Target, DNA polymerase III subunit chi from Pseudomonadota: MTRIDFHLNVSDHLLYTCRLIRKAYGSGLKIVCYSTRPEVLENLDKLLWTFSEEDFLPHVLSGHPGVADTPIVLTDKADDISHYDLLINLDEQWPPFFARFERLVEIVGTDESNKALARQRYKFYKERGYPLNTFDRATA

Starting antibody Fv, with VH and VL each numbered sequentially: VH: EVKLLESGGGLVQPGGSQKLSCAASGFTFSKYFMSWVRQAPGKGLEWIGEIRPGDGTVNYTPSLKDKFIISRDNAKNTLYLQMSKVRSEDTALYYCARSDAEGMDYWGQGTTLTVSS VL: DIVMTQAAFSNPVTLGTSASISCRSSKSLSPSFGLISLYWYLQKPGQSPQLLIYQLSNRASGVPDRFSSSGSGTDFTLRISRVEAEDVGVYYCAQLLNFHYTFGGGTKLEIK

The two are predicted to dock like this:
């Protein structure tokens, strides 16, 4: 059953996500990042290339012919992605395909509207019996 | 030190073709998006397009998509702009720029293309 | 595509006073994680453009804190406190949407 971790009070979502991806990639995991907002995926794609001068994090957007062979995939949908280690949610809605992953990370910002939507997703997962953990990142 | 140097400009006849180059140094070229921007005499900046690291996907200004081909050679740290069927309105100073999540942070000095009979 | 509109000229300013340069988008720009993909560039006379502001309000490396930018929706403003002679040039706003940059027409700042 998917293990779901909520990372709370994150001040810089995209930089935090880059650091999380780097750690997970270094541990040999295959990662999927989900958002329905094109600007989120666009900014994450650009940041992943350059946020660390020393690291190379191979990644593609979904629909690219190399998706199956690339450990990091940025996507707005489930099609043709065989990765199942780690899903990172950057959207306001839960990813409809989250249950096929071993782990889901939910990233929650400091803005009240973002927090309110995250509480709805937390309630949804809790009502369906998923294992939930919370981690407060306010001390960034 | 980041450096970008455009070349390959000059005089071209209407209907002709031209290929511009941008030599890059001082950074890991293969990790950066690279853009071409042009500026017609006395006019503002016009973004032509940019090429993605890795897969080399190019995003163009839609009205310019059929006129330009952007490519890169990571082994030579060089960005290219191929143009065809040039017209007088293509007369401009052509800049290459390095870009990332923070925008176009370094620009070359540009190379001038003049389309005249 | 989004159209970015700027007046071609600002009023000439006295050294040491404040200046404002406006930029208007044809479509409302919504924040994503508190960020708006709105940029400012300066082209000094005879020079290549240089990045001043990225993602609405972040100053690029080496840009003095007398430059600031704000706005929301369709209306954005670059402010320059204590204008210096080196600030003369053309200021361009730009936006990023679906991997496409669009520049405004540029606003020329002049010193009295």
């Amino acid at each position: 059953m998917t293990r779901i971790d909520f990372h709370l009070n994150v001040s810089d979502h995209l930089l935090y996500t880059c650091r999380l991806i780097r750690k997970a990639y270094g541990s040999g995991l295959k990662i999927v990042c989900y958002s329905t907002r094109p600007e989120v995926l666009e900014n994450l794609d650009k940041l992943l290339w350059t946020f660390s001068e020393e690291d190379f994090l191979p990644h593609v957007l979904s629909g690219h012919p190399g998706v199956a062979d690339t450990p990091i995939v940025l996507t707005d949908k489930a099609d043709d992605i065989s990765h199942y280690d780690l899903l990172i949610n950057l959207d306001e809605q839960w990813p409809p395909f989250f249950a096929r992953f071993e782990r889901l990370v939910e990233i929650v910002g400091t803005d009240e509207s973002n927090k309110a939507l995250a509480r709805q997703r937390y309630k949804f997962y809790k009502e369906r019996g998923y294992p939930l953990n919370t981690f407060d990142r306010a001390t960034a | 030190e980041v450096k970008l140097l455009e070349s390959g400009g000059g005089l071209v006849q209407p209907g002709g073709s031209q290929k511009l180059s941008c030599a890059a140094s001082g950074f890991t070229f293969s990790k950066y998006f690279m853009s071409w921007v042009r500026q017609a005499p006395g006019k503002g900046l016009e973004w032509i397009g940019e090429i993605r690291p890795g897969d080399g996907t190019v995003n163009y200004t839609p009205s310019l998509k059929d006129k330009f081909i952007i490519s890169r050679d990571n082994a030579k740290n060089t960005l290219y702009l191929q143009m065809s069927k040039v017209r007088s309105e293509d007369t401009a100073l052509y800049y290459c720029a390095r870009s990332d999540a923070e925008g176009m942070d370094y620009w070359g000095q540009g190379t001038t293309l003049t389309v005249s009979s | 595509d989004i159209v970015m509109t700027q007046a071609a000229f600002s009023n000439p300013v006295t050294l040491g006073t404040s200046a404002s340069i406006s930029c208007r988008s044809s479509k409302s720009l919504s924040p994503s994680f508190g960020l708006i993909s709105l940029y400012w560039y300066l082209q000094k006379p005879g020079q290549s453009p240089q990045l001043l502001i990225y993602q609405l309000s972040n100053r690029a490396s080496g840009v003095p804190d007398r430059f600031s930018s704000s706005g929301s929706g369709t209306d954005f403003t670059l402010r320059i406190s204590r204008v210096e002679a080196e600030d003369v040039g053309v200021y361009y706003c730009a936006q990023l949407l679906n991997f496409h940059y669009t520049f405004g027409g540029g606003t020329k700042l002049e010193i009295k």

All structures and binding effects here were computed rather than measured, and could be mistaken.

## Mutant 1: VL 31

VL Pro31 to Lys in the binder was predicted to strengthen binding to the target. Both residues only grazed target Arg37 from CDR-L1, so the contacts did not explain the gain. The replacement was carried into the parent sequence.

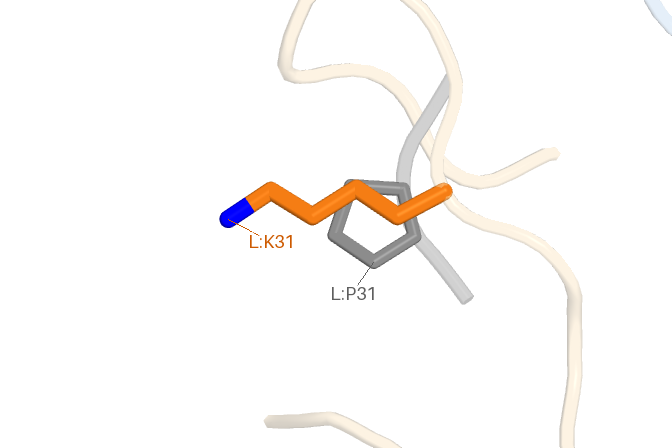
VL Pro31 to Lys, with the old side chain gray and the new one orange; target residues, blue in close-ups, were too distant to draw here. Each close-up shows one of several predicted models, with close polar atoms joined by dashes; only those that persist from model to model count as bonds in the text.

## Mutant 2: VL 32 and 33

The mutant assessed here combined VL Ser32 to Asp with VL Phe33 to Leu, and its predicted binding was far weaker than the parent's. Ser32 had hydrogen-bonded to target Glu39, while Phe33 had nestled against target His13, Leu14, Val40 and Leu90. The mutant could not be placed reliably, leaving charge repulsion and lost aromatic packing as plausible but unseparated causes. Neither replacement was kept.

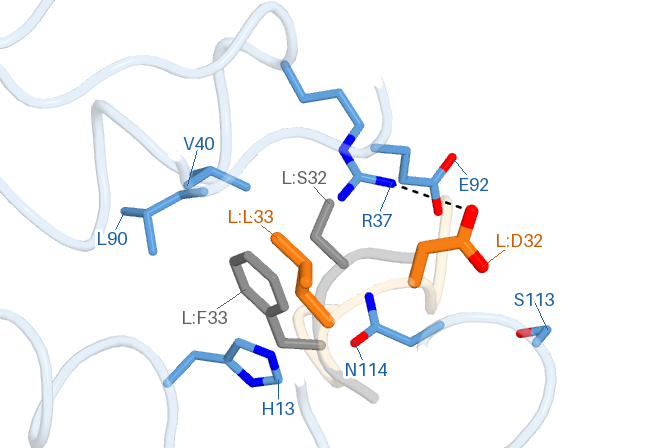
VL Ser32 to Asp and Phe33 to Leu, with target His13, Arg37, Val40 and Leu90.

## Mutant 3: VH 31 and 33

Here is what VH Lys31 to Tyr and VH Phe33 to Trp did: they sharply lowered predicted affinity. In CDR-H1, Lys31 had hydrogen-bonded to the backbone of target Trp49, Ser52, Glu53 and Asp55, and Phe33 had rested on target Lys46 and Trp49. No dependable complex emerged. Losing the lysine's amino group or crowding in a larger ring could have been responsible, and both replacements were dropped.

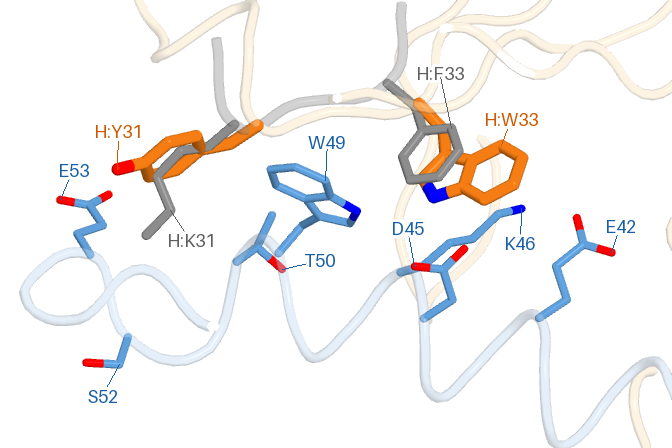
VH Lys31 to Tyr and Phe33 to Trp, with target Lys46, Trp49, Ser52 and Glu53.

## Mutant 4: VL 97

VL Leu97 to Phe left predicted binding about as it was. Either side chain at this CDR-L3 position merely brushed target Glu42, so the ring apparently found nothing more to grip. The parent sequence kept leucine.

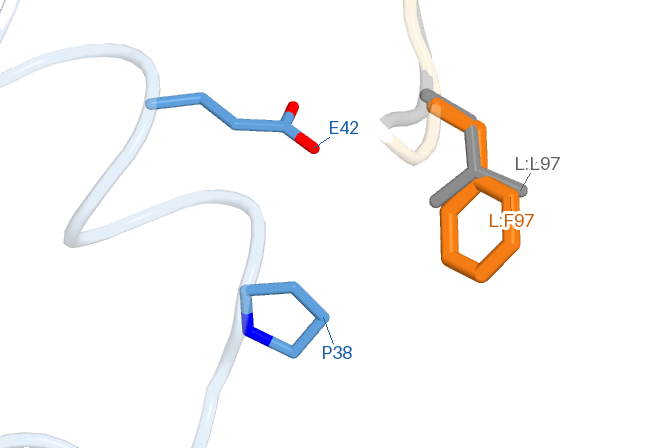
VL Leu97 to Phe, with target Pro38 and Glu42.

## Mutant 5: VL 30 and 37

For VL Ser30 to Ala with VL Ser37 to Asn, modelled binding was stronger than that of the parent sequence. Ala30 lay against target Glu39, as serine had. Asn37 turned a marginal contact with target Asn43 into a hydrogen bond, and VL Leu96 gained packing against target Lys46. The amide's longer reach was a likely contributor, though it was not tested alone. Both replacements were carried forward.

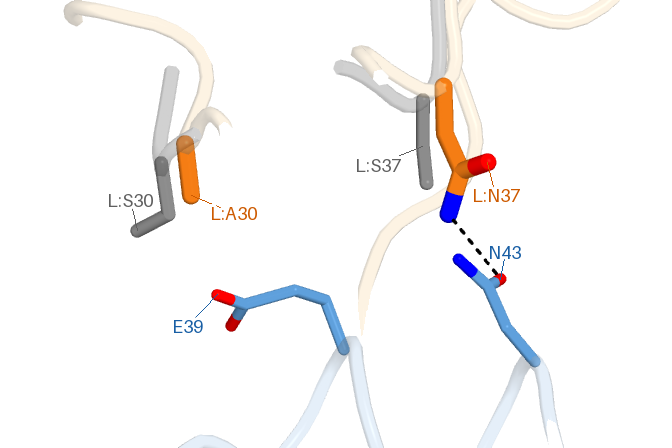
VL Ser30 to Ala and Ser37 to Asn, with target Glu39 and Asn43.

## Mutant 6: VH 55

Changing VH Asp55 to Leu kept computed affinity essentially unchanged. The CDR-H2 aspartate had hydrogen-bonded to and leaned on target His64, whereas leucine found no lasting contact. VL Leu96 also came away from target Lys46. These contacts seemed dispensable, but aspartate stayed.

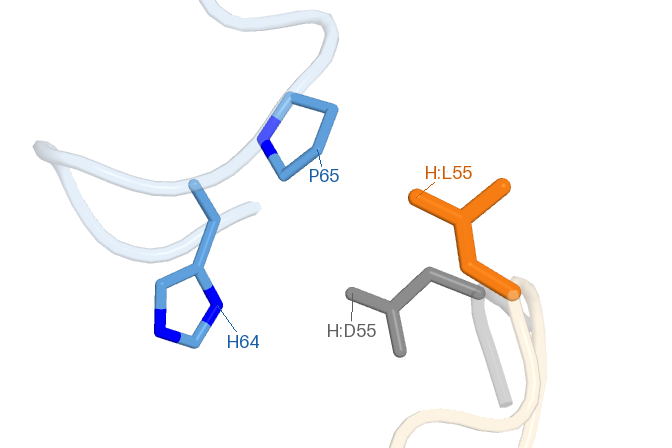
VH Asp55 to Leu, with target His64 and Pro65.

## Mutant 7: VH 30 and VL 32

VH Ser30 to Gly with VL Ser32 to Leu was predicted to weaken binding. Glycine gave up a faint contact with target Phe56. Leucine traded serine's hydrogen bond and packing with target Glu39 for packing against target Arg37 and Val40, and VL Ala30 also left Glu39. Disengaging that glutamate may have mattered, as may a more flexible CDR-H1. The pair was discarded.

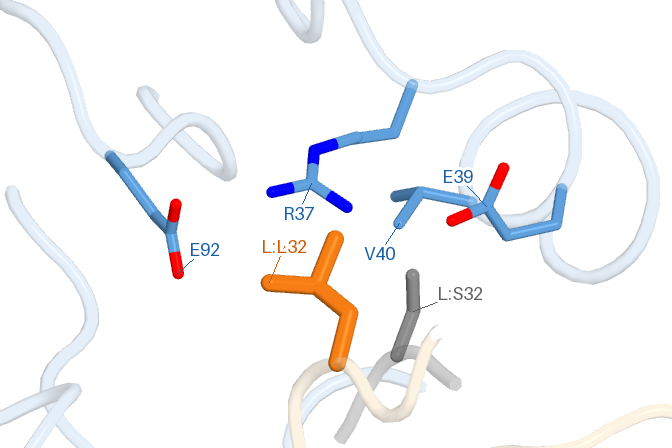
VL Ser32 to Leu, with target Arg37, Glu39, Val40 and Glu92.

## Mutant 8: VH 50

The VH Glu50 to Asp mutant had predicted binding on par with the parent's. The shorter acid lost the salt bridge to target Lys46 and scarcely reached it, while VH Arg52 took over from VH Phe33 against target Trp49. Either the bridge contributed little or the rearrangement compensated. Glutamate was retained.

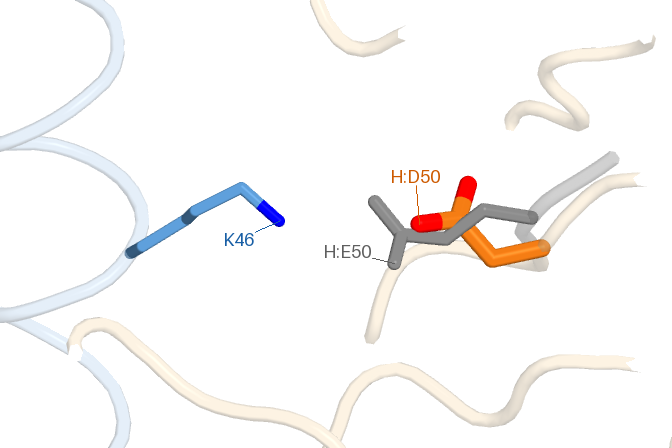
VH Glu50 to Asp, with target Lys46.

## Mutant 9: VL 99 and 101

Together, VL Phe99 to Leu and VL Tyr101 to Trp greatly lowered expected affinity. Leu99 preserved the backbone hydrogen bond and packing with target Glu42 but no longer covered target Asp45, Lys46 and Leu61. Trp101, lacking tyrosine's hydroxyl, lost the hydrogen bond to target Lys46. VL Ala30 and Leu96 also lost packing. CDR-L3 appeared to need its close fit around target Lys46, and the parent sequence stood.

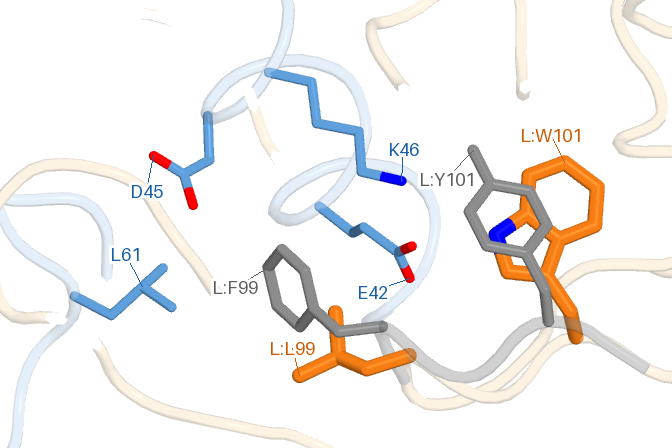
VL Phe99 to Leu and Tyr101 to Trp, with target Glu42, Asp45, Lys46 and Leu61.

## Mutant 10: VH 33 and VL 101

VH Phe33 to Val with VL Tyr101 to Trp weakened predicted binding severely. Both original rings had engaged target Lys46, and the phenylalanine had also met target Trp49. Without a trustworthy pose, disruption there was only an inference. VL Trp101 had now featured in two large losses, though never alone. Neither replacement was adopted.

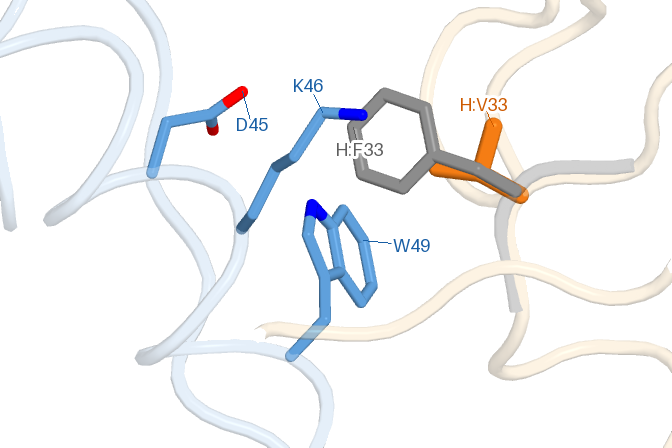
VH Phe33 to Val, overlaid on the earlier design's pose, with target Asp45, Lys46 and Trp49.

## Mutant 11: VL 29 and 98

With VL Leu29 to Tyr and VL Asn98 to Asp, computed binding was far weaker than the parent's. Position 29 had no stable target contact in either form, and position 98 kept its backbone hydrogen bond to target Glu42. However, CDR-L1 contacts shifted from target Glu39 toward Arg37 and Val40, and VH Asp55 lost packing against target His64. The tyrosine may have reshaped its loop, or the new acid may have repelled target Glu42. Both were dropped.

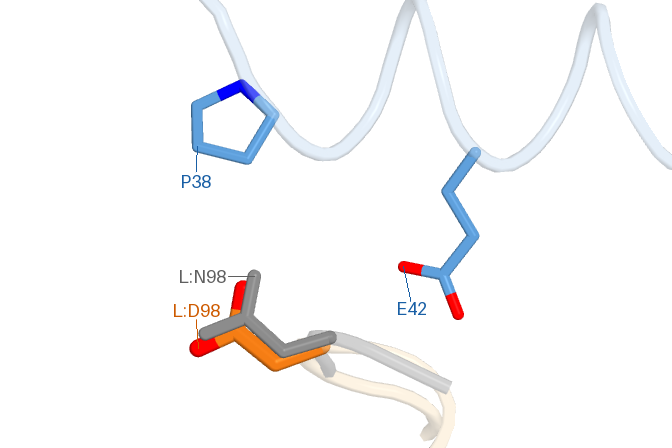
VL Asn98 to Asp, with target Pro38 and Glu42.

## Mutant 12: VH 100 and VL 32

Here is what VH Asp100 to Asn and VL Ser32 to Thr did: they kept modelled affinity about level. In CDR-H3, packing against target Thr50 faded to glancing contacts with it and target Lys46. Thr32 lost the hydrogen bond to target Glu39 but, unlike leucine earlier, stayed against it while reaching target Arg37 and Val40. That bond therefore seemed inessential. The parent sequence was unchanged.

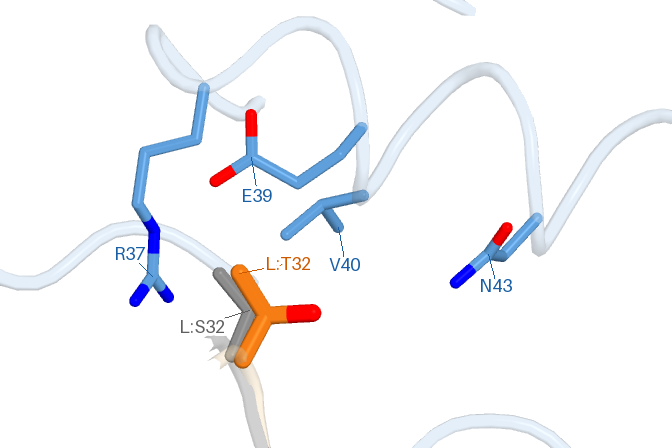
VL Ser32 to Thr, with target Arg37, Glu39, Val40 and Asn43.

## Mutant 13: VL 33

VL Phe33 to Asn was predicted to weaken binding greatly. The ring's packing against target His13, Leu14, Val40 and Leu90 gave way to a hydrogen bond with target Asn114. VL Ser32 and Leu35 gained packing nearby, while VL Leu96 left target Lys46. This single replacement suggested that a small polar group could not stand in for the ring on this largely hydrophobic patch. Phenylalanine stayed.

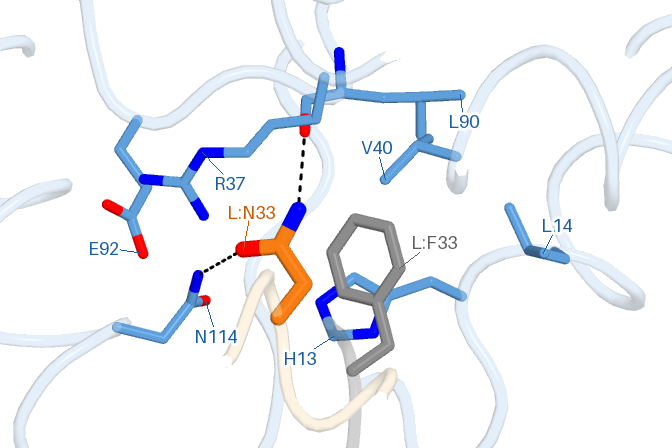
VL Phe33 to Asn, with target His13, Leu14, Val40, Leu90 and Asn114.

## Mutant 14: VH 100 and VL 100

The mutant pairing VH Asp100 to Thr with VL His100 to Lys had stronger predicted binding than the parent sequence. The contacts did not show why. Threonine only skimmed target Lys46 and Thr50, where aspartate had packed against the latter; lysine, like histidine, hardly met target Glu42; and VH Asp55 lost packing against target His64. A more positive binder may have suited this acid-rich site. Both replacements were kept.

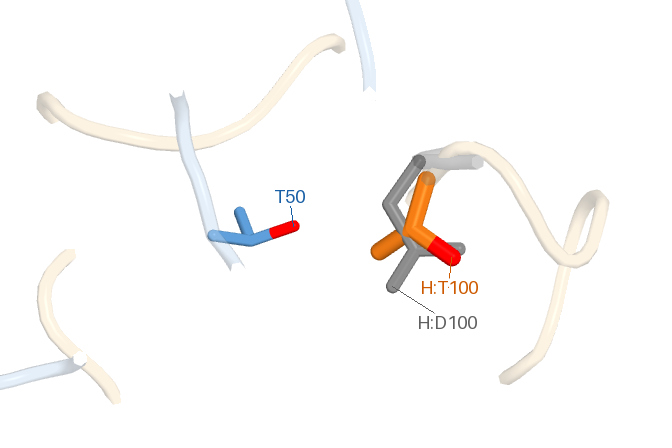
VH Asp100 to Thr, with target Thr50.

## Mutant 15: VL 31 and 96

Combining VL Lys31 to Glu with VL Leu96 to Lys lowered predicted affinity steeply. Position 31 remained at the fringe of target Glu39. Leu96 had packed against target Glu42 and Lys46; lysine added a salt bridge to the former but put its positive charge near the latter, which lost its hydrogen bond with VL Tyr101. VH Arg52 and Asp55 regained contacts with target His59 and His64. Repulsion at either replaced position may have outweighed these gains, and neither change was kept.

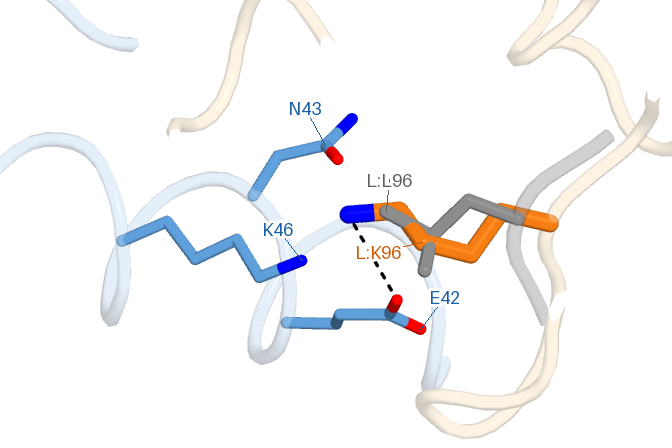
VL Leu96 to Lys, with target Glu42, Asn43 and Lys46.

## Mutant 16: VH 33 and VL 99

VH Phe33 to Ser with VL Phe99 to Asn weakened modelled binding drastically. The rings had both lain against target Lys46 and between them covered target Glu42, Asp45, Trp49 and Leu61. No convincing pose was found, but the small polar replacements probably could not supply that packing. The pair was rejected.

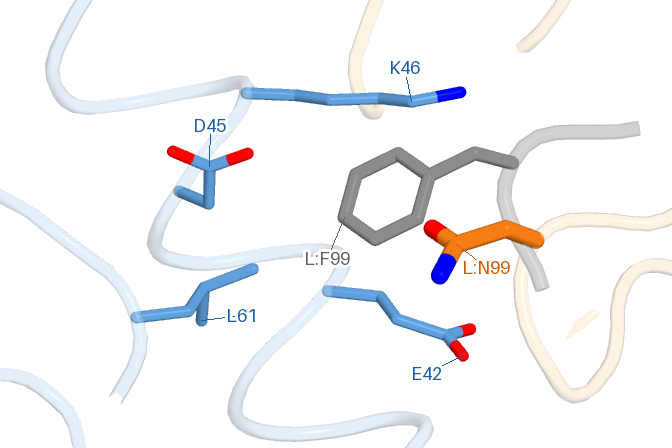
VL Phe99 to Asn, with target Glu42, Asp45, Lys46 and Leu61.

## The resulting design

The best design was mutant 14, predicted to bind far more strongly than the start, with a confidently modelled interface. It carried VH Asp100 to Thr and, in VL, Ser30 to Ala, Pro31 to Lys, Ser37 to Asn and His100 to Lys.

Final sequence: VH: EVKLLESGGGLVQPGGSQKLSCAASGFTFSKYFMSWVRQAPGKGLEWIGEIRPGDGTVNYTPSLKDKFIISRDNAKNTLYLQMSKVRSEDTALYYCARSTAEGMDYWGQGTTLTVSS VL: DIVMTQAAFSNPVTLGTSASISCRSSKSLAKSFGLINLYWYLQKPGQSPQLLIYQLSNRASGVPDRFSSSGSGTDFTLRISRVEAEDVGVYYCAQLLNFKYTFGGGTKLEIK

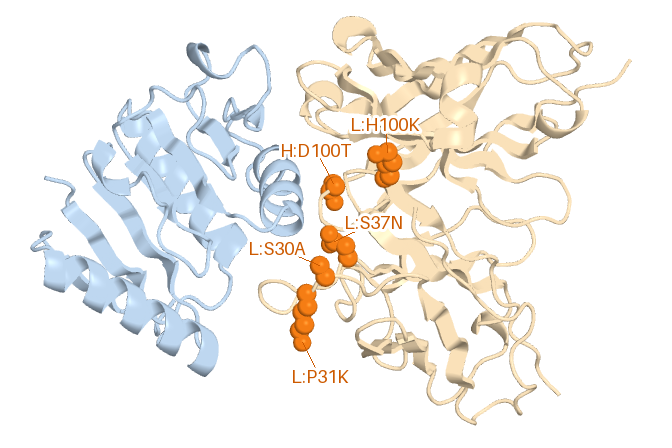
The whole final complex, with the target pale blue, the binder pale orange and side chains that differ from the start as orange spheres.

## What the predictions favored

The predictions favored aromatic packing, most clearly VL Phe33 against target His13, Leu14, Val40 and Leu90. Paired replacements also supported keeping VH Phe33, VL Phe99, VL Tyr101 and nonpolar VL Leu96 around target Lys46, and VH Lys31 as a hydrogen-bond donor to the target backbone.

Around that core, they favored small side chains at VL 30 and 32 beside target Glu39, an amide at VL 37 reaching target Asn43, and lysines at VL 31 and 100 alongside a neutral VH 100. Of these gains, only VL Lys31 was isolated. VH 50, VH 55 and VL 97 each tolerated the one replacement tried.

The predictions argued against shrinking or enlarging the core aromatics, adding acids near target Glu39 and Glu42, and placing positive charge beside target Lys46, even where it formed a new salt bridge.